Biochemist: The target is a bacterial HEPN domain-containing protein, with this sequence: MRAEAERWFRFAEEDLRVAALVFEEQIYTQTCFHAQQAVEKILKGLLVYQERLPPKTHALLYLWEQLSPNPLSDFKEEISLLNLFYAPTRYPDALPGSLPDGYPSKDIAEKALQWATAIYQRAQEYIKRSAIE

The starting minibinder is: SAVFSAEDLNKLIEIAMNAGSDKSKFVELLSDALETGGSKEAFEELKEFAKKSDPEYKEAVEIIDKFFAELEAEQ

Backbone model:
């Protein structure tokens, strides 16, 4: 269970590293995608850490709602916005798997990366505190 | 069908990111509206919320009105 949670967190960290690299290359669609993927993996890792079977879903808020206790309780809005930053389907005539040219902006991608990194750090802090207590 | 330009979509998201009061509700309604493929009913609810709230949402109302005008033009 701890080893499985650690694998989820390791894969999340890899997504954060990719997000940072593609951000520097000004590929903001991929920045937001990998930031969202990192948060999904962080949430699943926390659920596994809490001895729960993570649902097979990409719905970040659904995963977030399952956390009990919830170390990310103050990140609800950021997690909702991360889902919005990358929404490849079902926009009005949205391009499947793509976003309009010039969306997301650099500022949006920067926030996605910042928030995903903060969520990762909070999850690690939670794990450390829970291991002591 | 009508679509948001990149500029308008970026602006809606920036408004959601930087809103002061009632940000959580605005984000919820915007997320719901975008996930329904731009349903008129969902964007009407978002617009009515934005109109009652802080002047900071004025530009969001304008963007939604532009989107509605494009929807009507397409029939």
């Amino acid at each position: 269970m701890r080893a499985e949670a650690e694998r989820w967190f390791r894969f999340a960290e890899e997504d954060l590293r990719v997000a940072a690299l593609v951000f520097e290359e000004q590929i903001y669609t991929q920045t937001c995608f990998h930031a969202q993927q990192a948060v999904e993996k962080i949430l699943k890792g926390l659920l596994v850490y809490q001895e729960r079977l993570p649902p097979k879903t990409h719905a970040l808020l659904y995963l977030w709602e399952q956390l009990s206790p919830n170390p990310l309780s103050d990140f609800k809005e950021e997690i909702s916005l991360l889902n919005l930053f990358y929404a490849p389907t079902r926009y009005p005539d949205a391009l499947p798997g793509s976003l309009p040219d010039g969306y997301p902006s650099k500022d949006i991608a920067e926030k996605a990366l910042q928030w995903a990194t903060a969520i990762y750090q909070r999850a690690q802090e939670y794990i450390k505190r829970s291991a002591i207590e | 069908s009508a679509v948001f330009s990149a500029e308008d979509l970026n602006k809606l998201i920036e408004i959601a990111m930087n809103a002061g009061s009632d940000k959580s509700k605005f984000v919820e309604l915007l997320s719901d509206a975008l996930e329904t493929g731009g349903s008129k009913e969902a964007f009407e609810e978002l617009k009515e919320f934005a109109k009652k709230s802080d002047p900071e949402y004025k530009e969001a109302v304008e963007i939604i009105d532009k989107f509605f005008a494009e929807l009507e033009a397409e029939q």

Structural biologist: Every structure and outcome here is computed, with no laboratory measurement behind it.

Biochemist: Does changing the binder's leucine 34 to isoleucine make it bind more tightly?

Structural biologist: No, predicted binding is essentially unchanged. Leu34, in helix 2, rests against target Leu84 and Tyr91. Isoleucine keeps only Leu84, suggesting the Tyr91 contact is dispensable. The starting design remains the parent, the best so far.

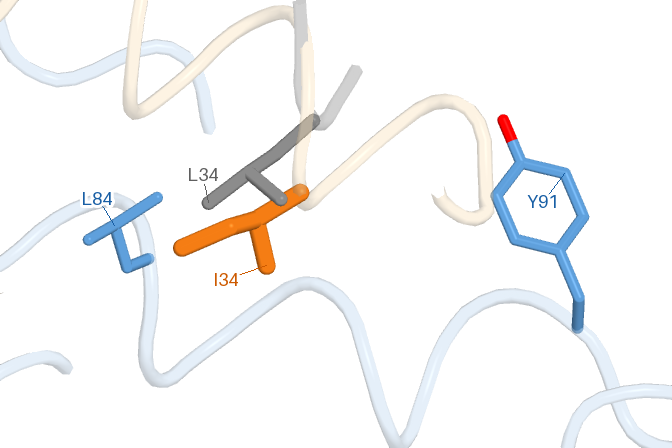
Leucine 34 to isoleucine beside target Leu84 and Tyr91, with the old side chain gray, the new one orange and target residues blue. Dashes in these pictures mark polar contacts in a single prediction; only those that persist from model to model count as bonds in the text.

Biochemist: Does serine 1 to asparagine weaken or strengthen the association?

Structural biologist: Neither, in the prediction. This terminal position has no steady target contact with either side chain. Binder Phe4 gains a contact with target Leu95, without evident benefit, so the parent stays.

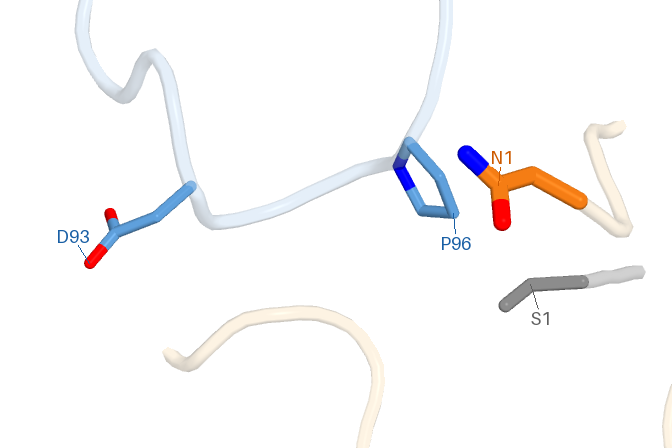
Serine 1 to asparagine, with target Asp93 and Pro96.

Biochemist: True or false: asparagine 10 to aspartate changes binding very little.

Structural biologist: False; predicted binding deteriorates. Asn10, in helix 1, hydrogen-bonds to the backbone of target Gly102 and Ser105 and nestles against Tyr103, Ser105 and Ile108. The variant cannot be placed reliably, so any explanation is tentative, but aspartate lacks the amide hydrogens that can bond to backbone carbonyls. Asn10 stays.

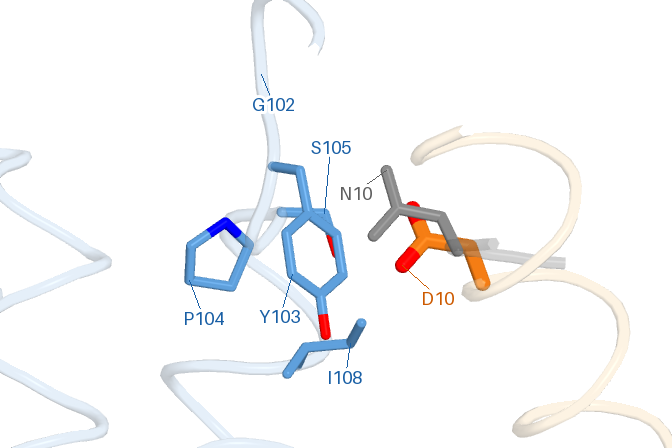
Asparagine 10 to aspartate, with target Gly102, Tyr103, Ser105 and Ile108.

Biochemist: Does serine 31 to isoleucine make the binder stickier?

Structural biologist: Yes, it is predicted to be stickier. Ser31, in helix 2, touches target Leu84, whereas isoleucine lies against Ser80 and Leu81. A larger nonpolar side chain plausibly suits this leucine-bearing helix. Elsewhere, binder Asn18 gains a hydrogen bond to target Lys111, binder Lys23 forms a salt bridge with target Glu78, and binder Glu35 loses its hydrogen bond to target Asn83. This variant becomes the parent.

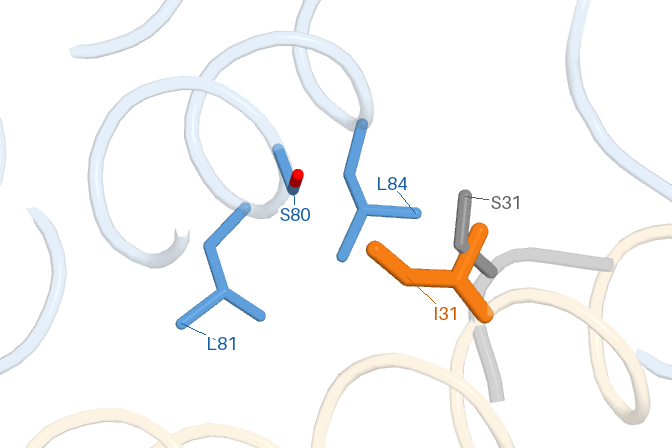
Serine 31 to isoleucine, with target Ser80, Leu81 and Leu84.

Biochemist: Does threonine 36 to valine bind more tightly than this parent?

Structural biologist: No, modelled binding is weaker. Thr36, in helix 2, grazes target Pro92, and valine only brushes Arg90. However, the binder shifts: its Ile13 gains target Phe85, while its Glu14 leaves target Ile108 and its Asn18 and Lys23 lose their new bonds. Those losses may explain the cost better than the local contacts do. Thr36 stays.

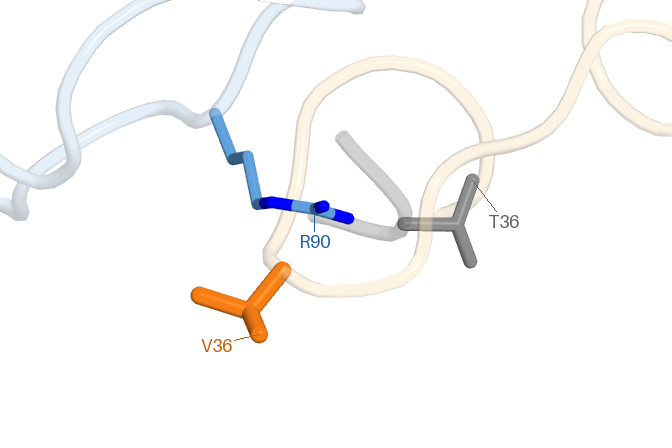
Threonine 36 to valine near target Arg90, with the old binder laid onto the new pose.

Biochemist: Does glycine 38 to leucine weaken or strengthen the association?

Structural biologist: It is predicted to do neither. This loop glycine skims target Ala94, and leucine merely skims Asp93. The added bulk apparently finds little to grip, and the substitution is dropped.

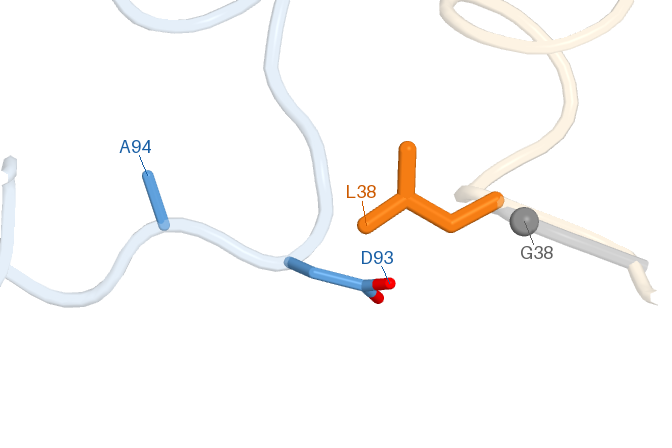
Glycine 38 to leucine, with target Asp93 and Ala94.

Biochemist: True or false: serine 24 to aspartate makes little difference.

Structural biologist: False; computed binding worsens. Ser24, in helix 2, hydrogen-bonds to target Glu77. Aspartate loses that bond and hardly reaches target Lys76, probably because Glu77 repels another carboxylate. The binder shifts, and although its Lys23 pairs with Glu77, its Asn10 loses target Ile108 and its Glu14 no longer bonds to target Ser105. Ser24 stays.

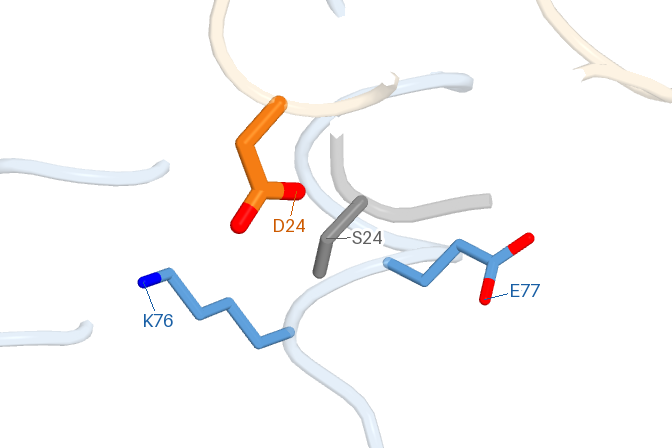
Serine 24 to aspartate, with target Lys76 and Glu77.

Biochemist: Does leucine 34 to methionine make it stickier?

Structural biologist: No, less sticky by prediction, so Leu34 stays. Both side chains meet target Leu84, leaving the difference unexplained by contacts. Since isoleucine is tolerated in the earlier round, a branched, less flexible side chain may fit better.

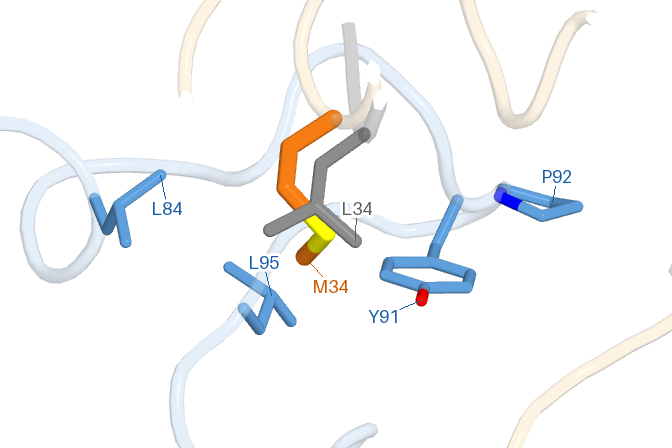
Leucine 34 to methionine, with target Leu84, Tyr91, Pro92 and Leu95.

Biochemist: Does isoleucine 13 to threonine tighten binding?

Structural biologist: No, predicted binding is far weaker. Ile13, in helix 1, sits among target Leu84, Tyr103 and Ile108. Threonine keeps the latter two and adds a hydrogen bond to Tyr103, but loses Leu84. That bond apparently cannot repay the loss of nonpolar bulk in a hydrophobic patch. Ile13 stays.

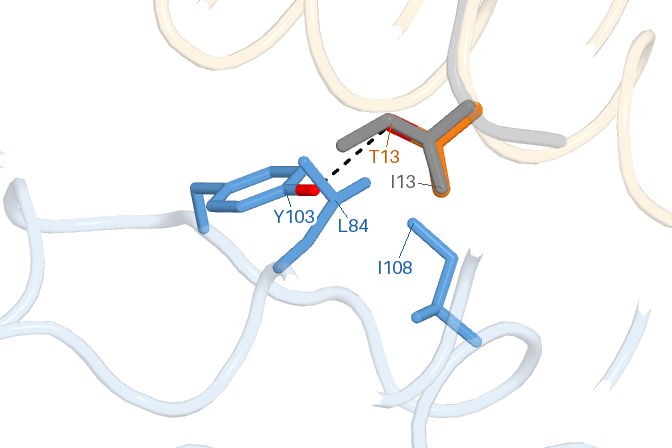
Isoleucine 13 to threonine, with target Leu84, Tyr103 and Ile108.

Biochemist: On the parent carrying Ile31, does asparagine 10 to aspartate weaken or strengthen the association?

Structural biologist: It greatly weakens the modelled association. The hydrogen bonds to the backbone of target Gly102 and Ser105 vanish, leaving a glancing touch on Ile108. The binder shifts, and its Glu14 also loses target Ser105 and Ile108. Both aspartate rounds suggest this target loop needs a neutral hydrogen-bond donor, and Asn10 is retained.

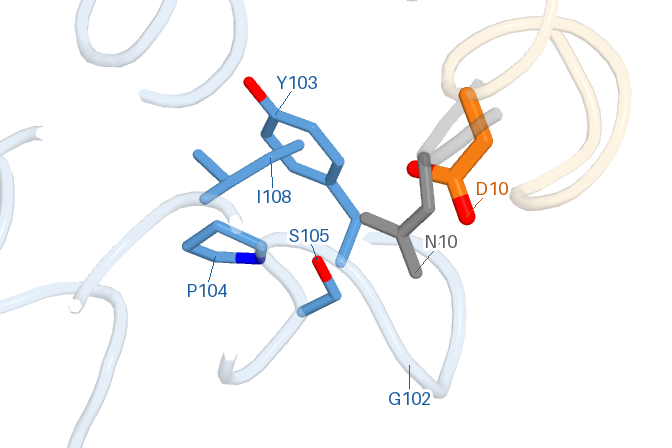
Asparagine 10 to aspartate, with target Gly102, Tyr103, Ser105 and Ile108.

Biochemist: True or false: alanine 6 to valine changes binding very little.

Structural biologist: True, as predicted here. Ala6, in helix 1, lies against target Pro100 and Gly102. Valine keeps both and adds Tyr103, so there seems to be room but little reward for filling it. Ala6 stays.

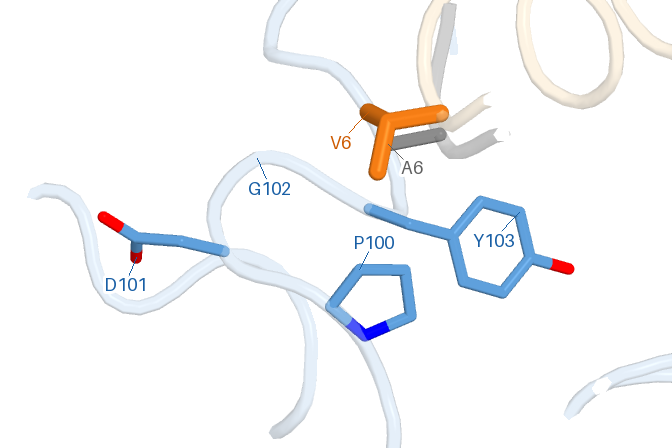
Alanine 6 to valine, with target Pro100, Asp101, Gly102 and Tyr103.

Biochemist: Does valine 3 to isoleucine make the binder stickier?

Structural biologist: No, it is expected to be about equally sticky. Val3, in the opening loop, brushes target Asp93, Ala94 and Leu95, while isoleucine makes no lasting contact. Those light touches probably contribute little, and the parent stands.

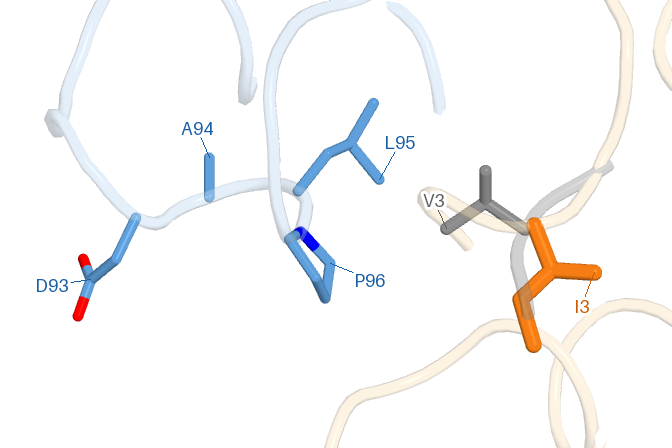
Valine 3 to isoleucine, with target Asp93, Ala94, Leu95 and Pro96.

Biochemist: Does methionine 17 to valine give tighter binding?

Structural biologist: No, computed binding is weaker. Met17, in helix 1, reaches target Phe85, Ile108, Lys111 and Trp115. Valine loses Ile108, and the binder shifts, separating its Ala16 from target Leu81 and breaking the bonds to target Lys111 and Glu78. Methionine's length probably helps span this patch, and it stays.

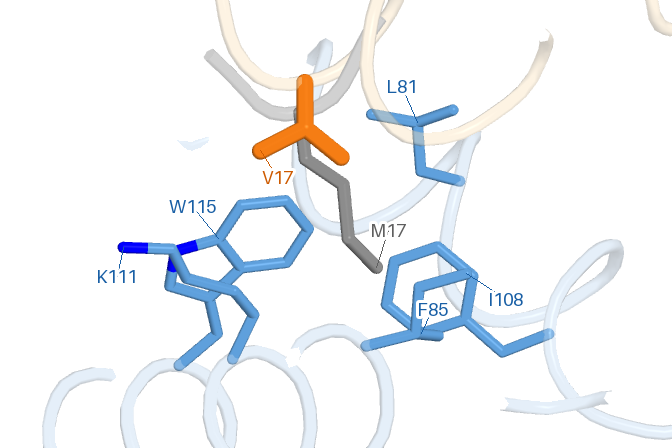
Methionine 17 to valine, with target Leu81, Phe85, Ile108, Lys111 and Trp115.

Biochemist: Does glutamate 35 to aspartate weaken or strengthen the association?

Structural biologist: Neither, by prediction. Glu35, in helix 2, now just grazes target Pro92, while aspartate forms a salt bridge with target Arg90. The cost of drawing those charges out of water may cancel their attraction. Glu35 stays.

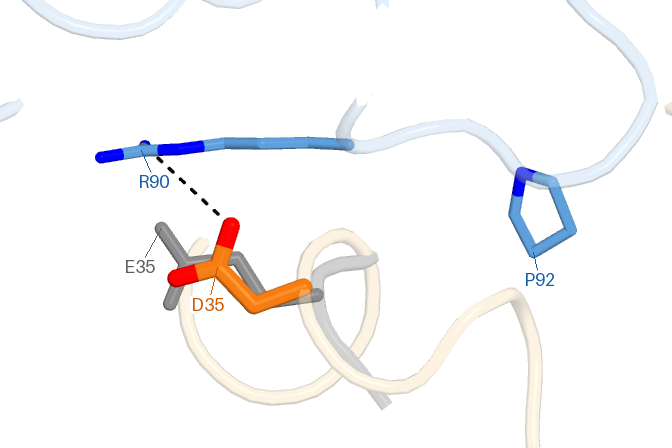
Glutamate 35 to aspartate, with target Arg90 and Pro92.

Biochemist: True or false: glutamate 14 to lysine has little effect.

Structural biologist: False; predicted binding deteriorates. Glu14, in helix 1, sits near the like charge of target Asp107, but hydrogen-bonds to Ser105 and leans on Ile108. Lysine trades those contacts for a salt bridge with Asp107. The binder shifts and loses its bonds to target Lys111 and Glu78, so matching the charge seems to cost more than it earns. Glu14 stays.

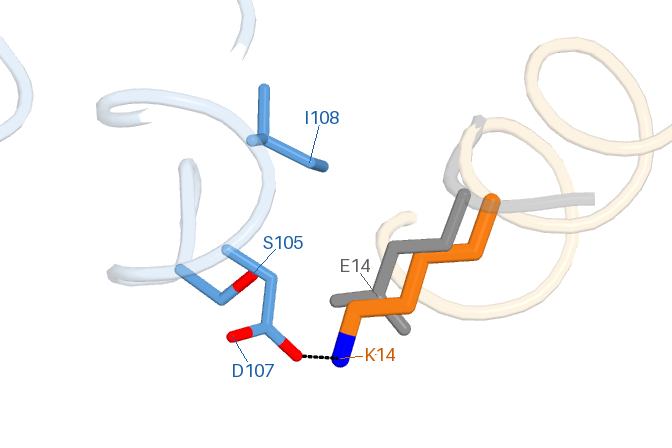
Glutamate 14 to lysine, with target Ser105, Asp107 and Ile108.

Biochemist: Does glycine 20 to isoleucine make the binder stickier?

Structural biologist: Yes, stickier in the prediction, and this variant becomes the parent. Neither residue steadily touches the target from this loop, so contacts do not explain the gain. Replacing glycine might stiffen the link between helices 1 and 2, but that is conjecture.

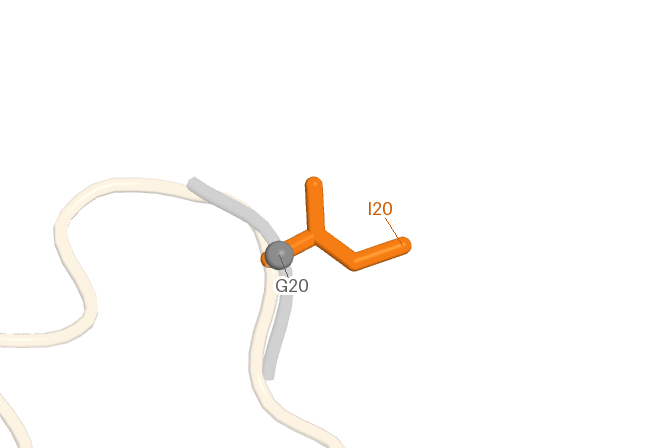
Glycine 20 to isoleucine, with no target residue close enough to draw.

Biochemist: Which design is best overall?

Structural biologist: The one combining serine 31 to isoleucine with glycine 20 to isoleucine. Its interface is confidently modelled, and its predicted binding is far better than the starting design's: SAVFSAEDLNKLIEIAMNAISDKSKFVELLIDALETGGSKEAFEELKEFAKKSDPEYKEAVEIIDKFFAELEAEQ

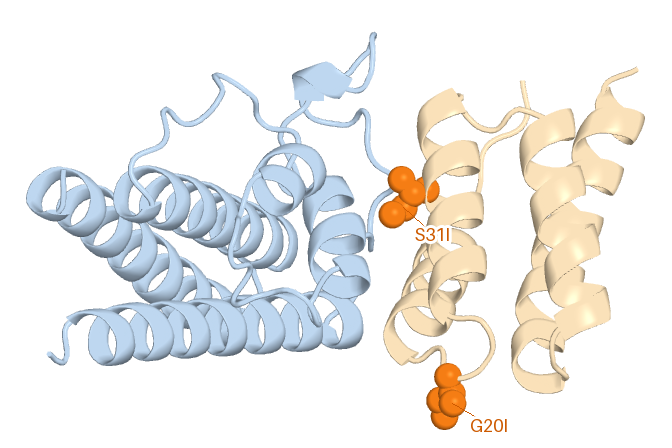
The final complex, with the target pale blue, the binder pale orange and the substituted Ile20 and Ile31 side chains as orange spheres.

Biochemist: What does this target want from a binder?

Structural biologist: The predictions favor a hydrophobic center bordered by hydrogen bonds. On binder helix 1, that means a neutral amide at 10 for the target backbone at Gly102 and Ser105, isoleucine at 13 for target Leu84, Tyr103 and Ile108, and a long nonpolar side chain at 17 spanning target Phe85, Ile108 and Trp115. Binder Glu14 and Asn18 bond to target Ser105 and Lys111, respectively.

On helix 2, they favor branched hydrophobic residues at 31 and 34 against target Leu81 and Leu84, with binder Lys23 and Ser24 meeting target Glu78 and Glu77. Isoleucine is also favored at loop position 20, for unclear reasons.

They disfavor aspartate at 10 or 24, threonine at 13, lysine at 14, valine at 17 or 36, and methionine at 34. An added salt bridge or hydrogen bond need not improve predicted binding, particularly when existing contacts are lost along the way.